The target is recombination protein NinB: MTKQTYLLRSEAIRNNAIDTILSLPLDDKSPHEIHVKEPKRTKAQNDRLWPMLQDVSRQVLWHGQRLAPEDWKDIFTALWLKTKKLEQRIVPGIDGGVVLLGVRTSKMRKASMTELIEIMFWFGAERNVRWSDDSRREYEWAQRTGKAA

The starting nanobody, numbered sequentially along its chain: QVQLQESGGGLVQAGGSLRLSCAASGRTSSLYAVGWFRKAPGKEREFVAAISLSLGLTYYADSVKGRFAFSRDNAKNTVYLQMNSLKPEDTAVYYCVAADEIAMNPKRAEEYAYWGQGTQVTVSS

Folding the sequences together gives this model.
Amino acid sequence: MTKQTYLLRSEAIRNNAIDTILSLPLDDKSPHEIHVKEPKRTKAQNDRLWPMLQDVSRQVLWHGQRLAPEDWKDIFTALWLKTKKLEQRIVPGIDGGVVLLGVRTSKMRKASMTELIEIMFWFGAERNVRWSDDSRREYEWAQRTGKAA
Amino acid sequence: QVQLQESGGGLVQAGGSLRLSCAASGRTSSLYAVGWFRKAPGKEREFVAAISLSLGLTYYADSVKGRFAFSRDNAKNTVYLQMNSLKPEDTAVYYCVAADEIAMNPKRAEEYAYWGQGTQVTVSS
């Protein structure tokens, strides 16, 4: 990979980016391109649950460990399966043992997604999680289906 | 739109038990959660417990954990709160509450749109 990315969080990083640009050859036949843009969100960050998963990840130690938002998604979806009396998918590992397969939340029906959101809010209340503005917007989305008008 | 009727309160000696009932009528299919708050004279209203109707998840105030437990009769649209090992500090008017929105914080009274009339629980020492 010849692509380099600089996230301009400090003067030191800015200067490194400048030095890299200055070191590039000028070639009319095969010039380098410079792209300046805002960072893209990952697919995980576009998930409707992401703001709430981030809030929990930043604020709750789970048995002494700080877990990533993706780990928290596995934890919450496992609880959701249990509340629905559905079995967790377990498959054999390549070298032995077992692997717990996660739930794909991107394809969940709105009602099931609403239940997951409720699980996270109730867990967060128990653990005194402070919900971000982004998480509050997802709460508002979840409410829309339950209102008769 | 939704009416809540509590029953099961009364006078009991410390260490005794009571079972509160909350029967819901009206547009009960719109409800997400049922819970209990209590109000003692000279104290602010406090959260006691809540149950998610779709998920069966329960949440109890620390002061009642291990002593109070929910059960349900879905055929009657009724939830029960079994209160064991009662203490004089449990003395209060108990209100059944219900939410027609997902509760962002089930401990907050503002999450609950519907409130019953209250039932008195008195625990004598």
């Amino acid at each position: 990979m010849t692509k380099q990315t600089y996230l301009l969080r400090s003067e030191a990083i800015r200067n490194n980016a400048i030095d890299t640009i200055l070191s590039l050859p000028l070639d009319d036949k095969s010039p380098h391109e410079i792209h300046v843009k805002e960072p893209k969100r990952t697919k995980a960050q576009n998930d409707r649950l992401w703001p709430m998963l981030q809030d929990v990840s930043r604020q709750v130690l789970w048995h002494g460990q700080r877990l990533a938002p993706e780990d928290w998604k596995d934890i919450f979806t496992a609880l959701w399966l249990k509340t629905k009396k559905l079995e967790q998918r377990i498959v054999p590992g390549i070298d032995g043992g077992v692997v717990l397969l996660g739930v794909r939340t991107s394809k969940m029906r709105k009602a099931s997604m609403t239940e997951l959101i409720e699980i996270m809010f109730w867990f967060g209340a128990e653990r005194n999680v402070r919900w971000s503005d982004d998480s509050r917007r997802e709460y508002e989305w979840a409410q829309r289906t339950g209102k008769a008008a | 739109q939704v009416q809540l009727q509590e029953s099961g309160g009364g006078l009991v000696q410390a260490g005794g038990s009571l079972r509160l009932s909350c029967a819901a009528s009206g547009r009960t299919s719109s409800l997400y959660a049922v819970g209990w708050f209590r109000k003692a004279p000279g104290k602010e209203r406090e959260f006691v417990a809540a149950i998610s109707l779709s998920l069966g998840l329960t949440y109890y105030a620390d002061s009642v954990k291990g002593r109070f437990a929910f059960s349900r009769d879905n055929a009657k649209n009724t939830v029960y709160l079994q209160m064991n090992s009662l203490k004089p500090e449990d003395t209060a008017v108990y209100y059944c509450v219900a939410a027609d929105e997902i509760a962002m914080n089930p401990k907050r009274a503002e999450e609950y749109a519907y409130w019953g009339q209250g039932t008195q629980v008195t625990v004598s020492s």

All structures and binding outcomes here are predictions, with no experimental measurement behind them.

## Round 1: position 106

With P106F in the binder's CDR3, the modelled interface improves. Proline lies against W122 and A125 on a target helix. Phenylalanine keeps both contacts and also reaches target E126, so its larger ring probably covers more of the helix surface. This variant becomes the baseline.

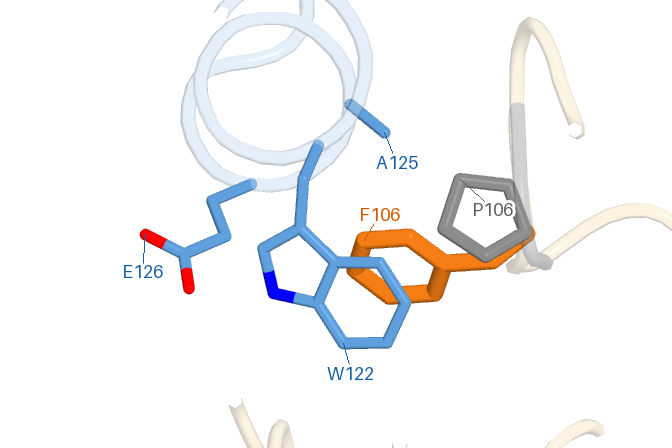
P106F beside target W122, A125 and E126, with the old side chain gray, the new one orange and target residues blue. Throughout, dashed lines are the polar contacts of just the one model drawn; the text follows the consensus of the predictions, so the two can differ.

## Round 2: positions 59, 104 and 106

Y59F/M104I/F106Y leaves the modelled interaction about as strong as before. In CDR2, F59 adds target W122 to its contact with E126, and in CDR3, Y106 hydrogen-bonds to E126. Methionine at 104 reaches target F121, W131, R136 and Y139, whereas the shorter isoleucine retains only Y139. Gains and losses may cancel, and the baseline stands.

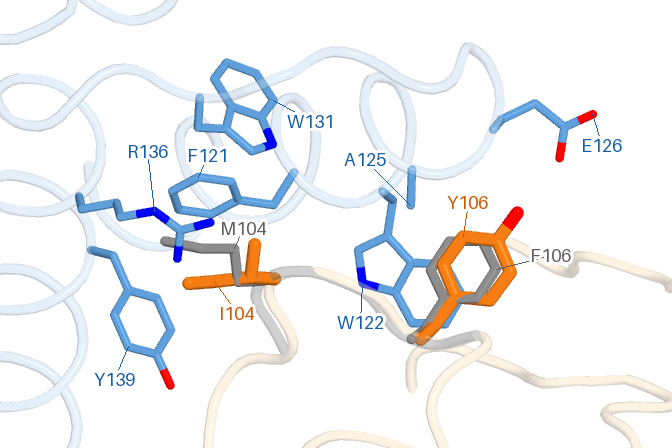
M104I and F106Y with target F121, W122, A125, E126, W131, R136 and Y139.

## Round 3: positions 104, 106 and 109

The calculation disfavors M104Y/F106P/A109P, all in CDR3. Y104 keeps most of methionine's partners but loses target R136, and position 109 makes no lasting contact either way. Restoring proline at 106 gives up target E126 and undoes the gain of round 1, which plausibly explains at least part of the decline.

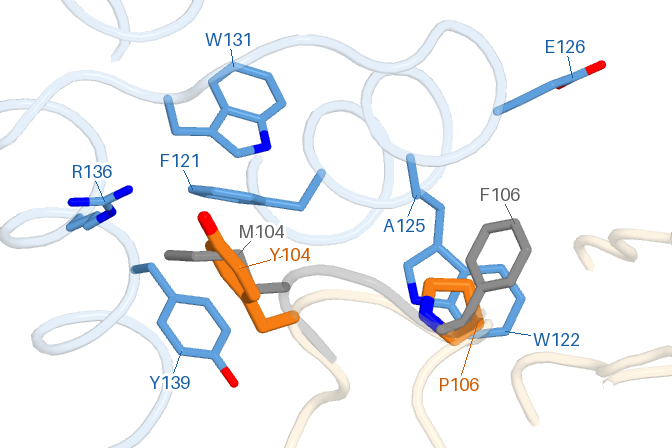
M104Y and F106P with target F121, W122, A125, E126, W131, R136 and Y139.

## Round 4: positions 51, 57 and 58

After I51L/L57D/T58N in CDR2, the modelled interface deteriorates. Positions 51 and 58 only graze the target to begin with, but L57 rests on target W122, and aspartate loses that contact. A short, charged side chain is a poor partner for an indole ring, making L57D the likeliest cause, though it is not tested alone.

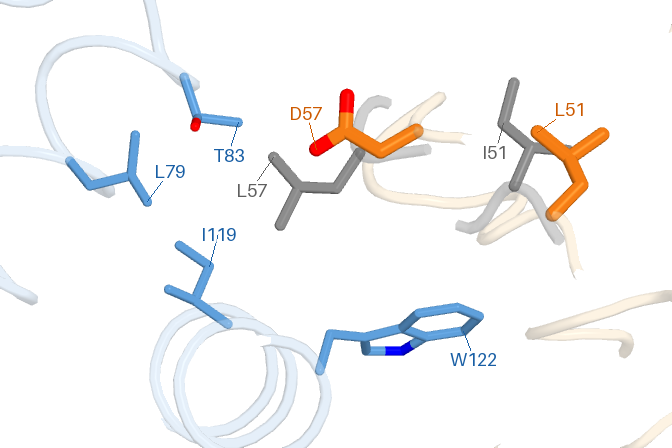
L57D and I51L near target L79, T83, I119 and W122.

## Round 5: positions 55, 57 and 111

L55F/L57Q/E111L is strongly disfavored by the calculation, which no longer places the binder reliably. In the baseline, the binder's L55 fits against target E115, E118 and I119, and its L57 against W122, while its E111 in CDR3 has no stable partner. Making one CDR2 leucine bulkier and the other polar may spoil their fit, but there are no trustworthy new contacts to confirm this.

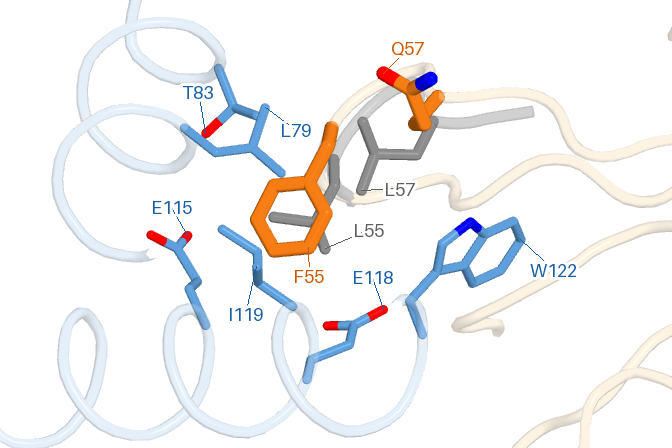
L55F and L57Q laid onto the baseline pose, near target L79, T83, E115, E118, I119 and W122.

## Round 6: position 52

S52W weakens the modelled interaction. This CDR2 serine hydrogen-bonds to target E118 while sitting against W122. Tryptophan touches both but does not form the bond, and the binder's nearby S54 loses its own bond to E118. The site appears to suit a small hydroxyl better than a large ring.

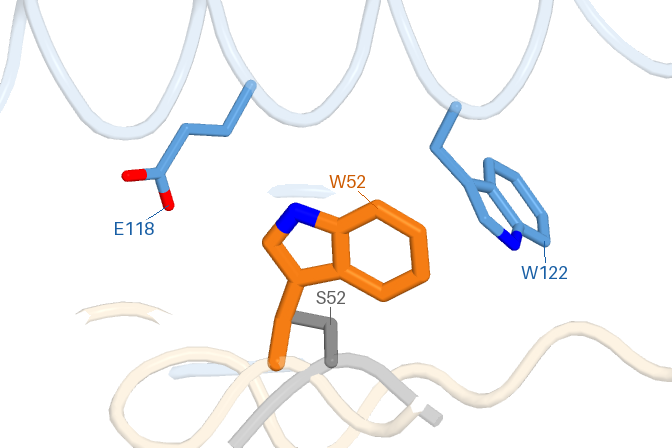
S52W with target E118 and W122.

## Round 7: positions 57 and 107

With L57F/K107N, the modelled interface deteriorates sharply. F57 actually broadens its contacts, adding target L79, T83 and I119 to W122. In CDR3, however, lysine at 107 hydrogen-bonds to the target's A125 backbone and to N128, and the shorter asparagine reaches neither. That loss could outweigh the extra packing, although the ring at 57 may also fit poorly.

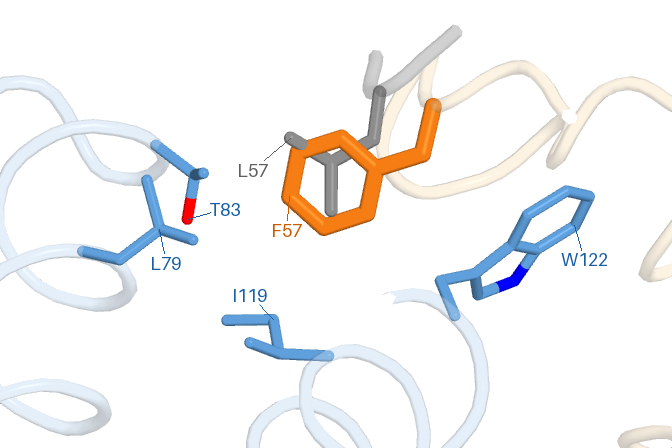
L57F with target L79, T83, I119 and W122.

## Round 8: position 102

The single CDR3 mutation I102D makes the modelled interaction far weaker, and no dependable binding geometry emerges. Isoleucine nestles against target E118 and A142, with backbone hydrogen bonds to Y139 and Q143. Aspartate would remove hydrophobic surface and bring a negative charge close to E118, either of which could unseat the loop.

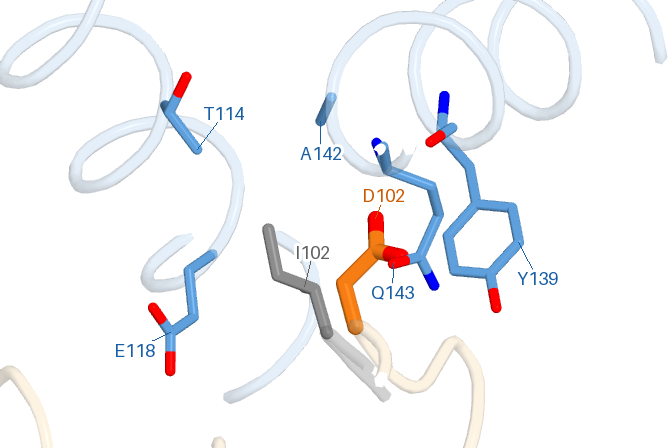
I102D laid onto the baseline pose, near target T114, E118, Y139, A142 and Q143.

## Round 9: positions 55 and 106

L55P/F106M is disfavored by the calculation. P55 touches target T83 and I119 but lets go of E115 and E118, while M106 loses target E126. The binder's S52 and S54 both stop bonding to E118, with S54 turning to E115, and the salt bridge from binder E101 to target K147 disappears. Proline may distort CDR2, though its effect cannot be separated from the loss of the ring at 106.

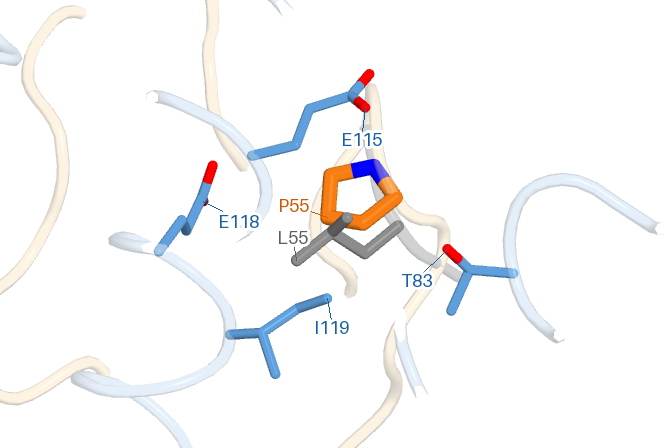
L55P with target T83, E115, E118 and I119.

## Round 10: position 52

The modelled interaction gets weaker with S52E. Glutamate still touches target W122, but it replaces the hydrogen bond to target E118 with a close approach of like charges. The binder's S54 and L55 also lose hold of E118. Since both tryptophan and glutamate fare worse here, serine's small size and donor hydroxyl probably matter.

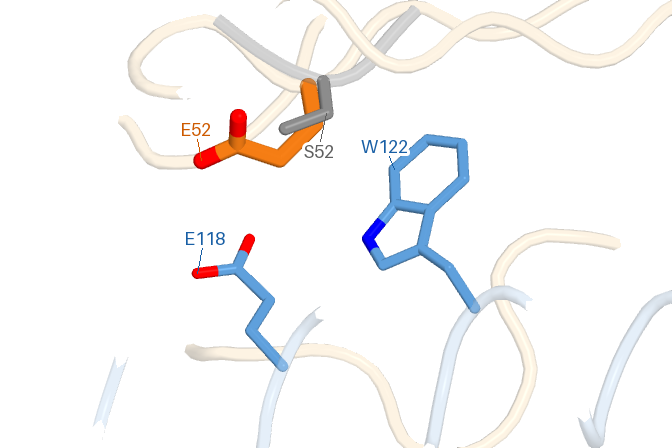
S52E with target E118 and W122.

## Round 11: positions 57, 102 and 104

The calculation heavily disfavors L57F/I102P/M104L and cannot settle on a bound arrangement. The mutations alter the binder's contacts with target W122 at 57, with E118 and A142 at 102, and with the aromatic patch around F121 at 104. Proline lacks an amide hydrogen and restricts the backbone, so it could disrupt the bonds from 102 to target Y139 and Q143. L57F, present in round 7 too, remains another suspect.

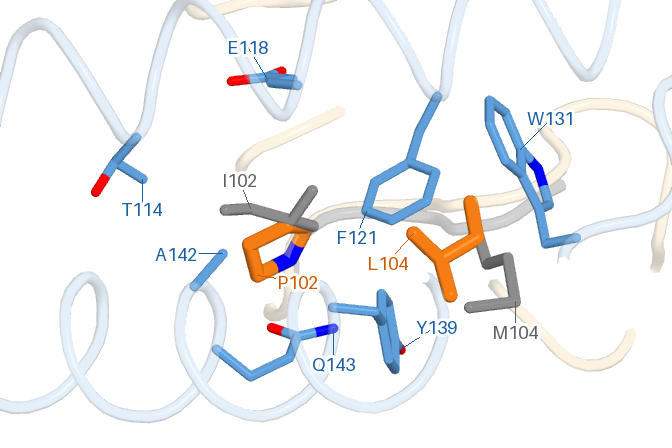
I102P and M104L laid onto the baseline pose, near target T114, E118, F121, W131, Y139, A142 and Q143.

## Round 12: positions 50 and 54

A50F/S54W in CDR2 yields a poorer modelled interface. A50 brushes target W122, yet the larger phenylalanine finds no consistent contact. W54 trades serine's hydrogen bond to target E118 for packing against T114. Elsewhere, binder T58 gains a backbone bond to W122, but S52 slips off W122 and K107 loses the target's A125 backbone. The added bulk seems to shift the binder.

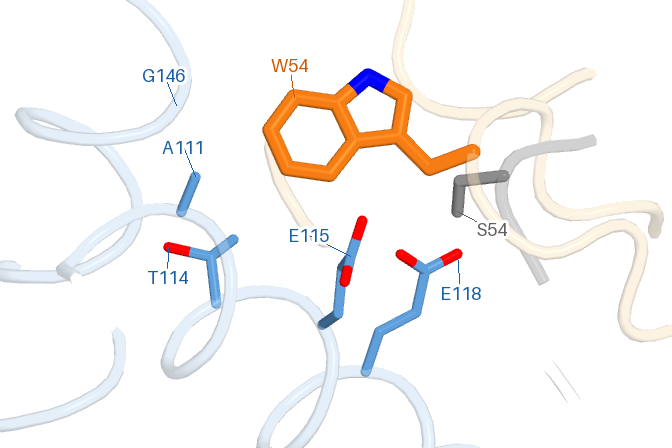
S54W near target A111, T114, E115, E118 and G146.

## Round 13: positions 54 and 104

S54K/M104I strengthens the modelled interaction and becomes the baseline. The contacts do not explain why: K54 only skims target E118, where serine made a hydrogen bond, and I104 keeps target F121 and Y139 while giving up W131 and R136. A positive charge near the target's acidic E115 and E118 may help, but neither mutation is tested alone.

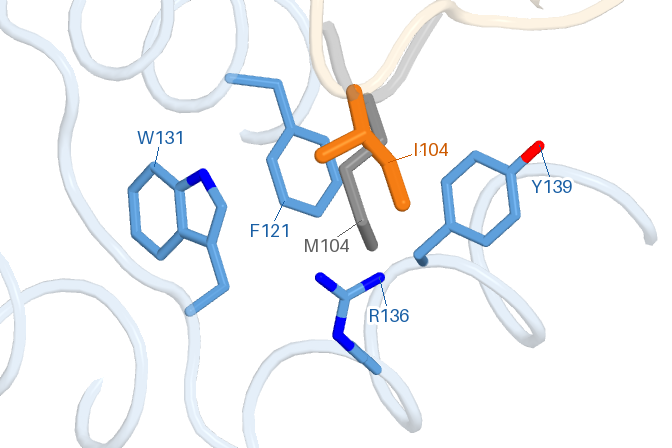
M104I with target F121, W131, R136 and Y139.

## Round 14: position 102

I102V is disfavored by the calculation. Valine, one carbon smaller, keeps target E118 and picks up F121, but loses its packing against A142 and Q143. The backbone bond to Y139 survives, while the one to Q143 does not. Isoleucine's extra reach apparently helps seat CDR3 against this target helix.

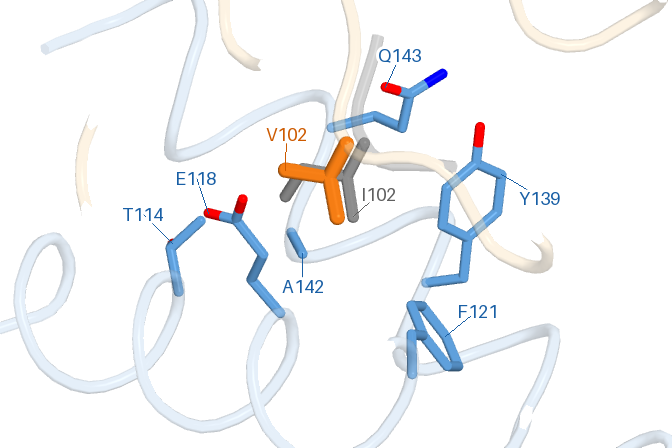
I102V with target T114, E118, F121, Y139, A142 and Q143.

## Round 15: positions 54, 101 and 103

With K54R/E101K/A103V, the modelled interface improves, and the mutations are kept. R54 forms a salt bridge with target E118, lies along E115 and hydrogen-bonds to both the side chain and backbone of T114, an arrangement suited to arginine's several donors. In CDR3, V103 meets target W122, where alanine only grazed F121. K101 gives up glutamate's salt bridge to target K147 and hydrogen bond to Y139. The gains at 54 and 103 plausibly outweigh that loss, though no mutation can take sole credit.

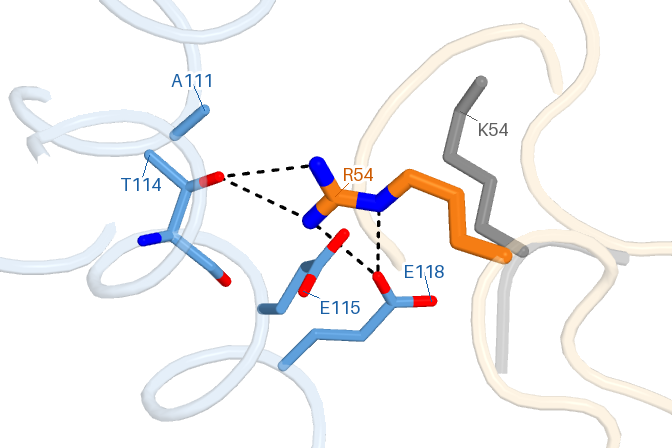
K54R with target A111, T114, E115 and E118.

## The final design

The best design carries S54R/E101K/A103V/M104I/P106F. The calculation favors it over the start by a wide margin and predicts its interface with confidence.

Its sequence is: QVQLQESGGGLVQAGGSLRLSCAASGRTSSLYAVGWFRKAPGKEREFVAAISLRLGLTYYADSVKGRFAFSRDNAKNTVYLQMNSLKPEDTAVYYCVAADKIVINFKRAEEYAYWGQGTQVTVSS

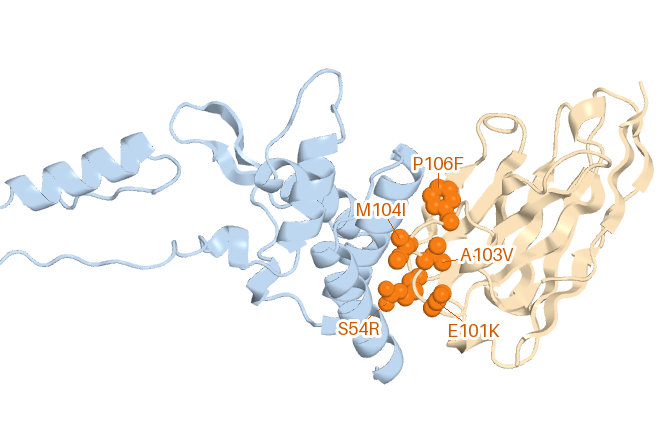
The final complex, with the target pale blue, the binder pale orange and side chains that differ from the start as orange spheres.

## What NinB wants from a binder

The predictions favor nonpolar coverage of target W122 and its neighbors, bordered by hydrogen-bond donors. On the binder, that means phenylalanine at 106 across W122, A125 and E126, and isoleucine at 102 beside E118 and A142, with its backbone bonded to Y139 and Q143. Target E118 is best met by a small serine at 52. Single mutations support these three choices.

Combined mutations give less certain support to arginine at 54, leucines at 55 and 57, valine at 103, isoleucine at 104 and a long lysine at 107 reaching target A125 and N128. The final design does without the salt bridge from binder position 101 and the contacts from 104 to target W131 and R136.

The predictions argue against acidic side chains near target E118, bulk at binder position 52 and shortening I102. Large rings at 50, 54, 55 or 57 and prolines at 55 or 102 appear only in disfavored combinations and warrant caution.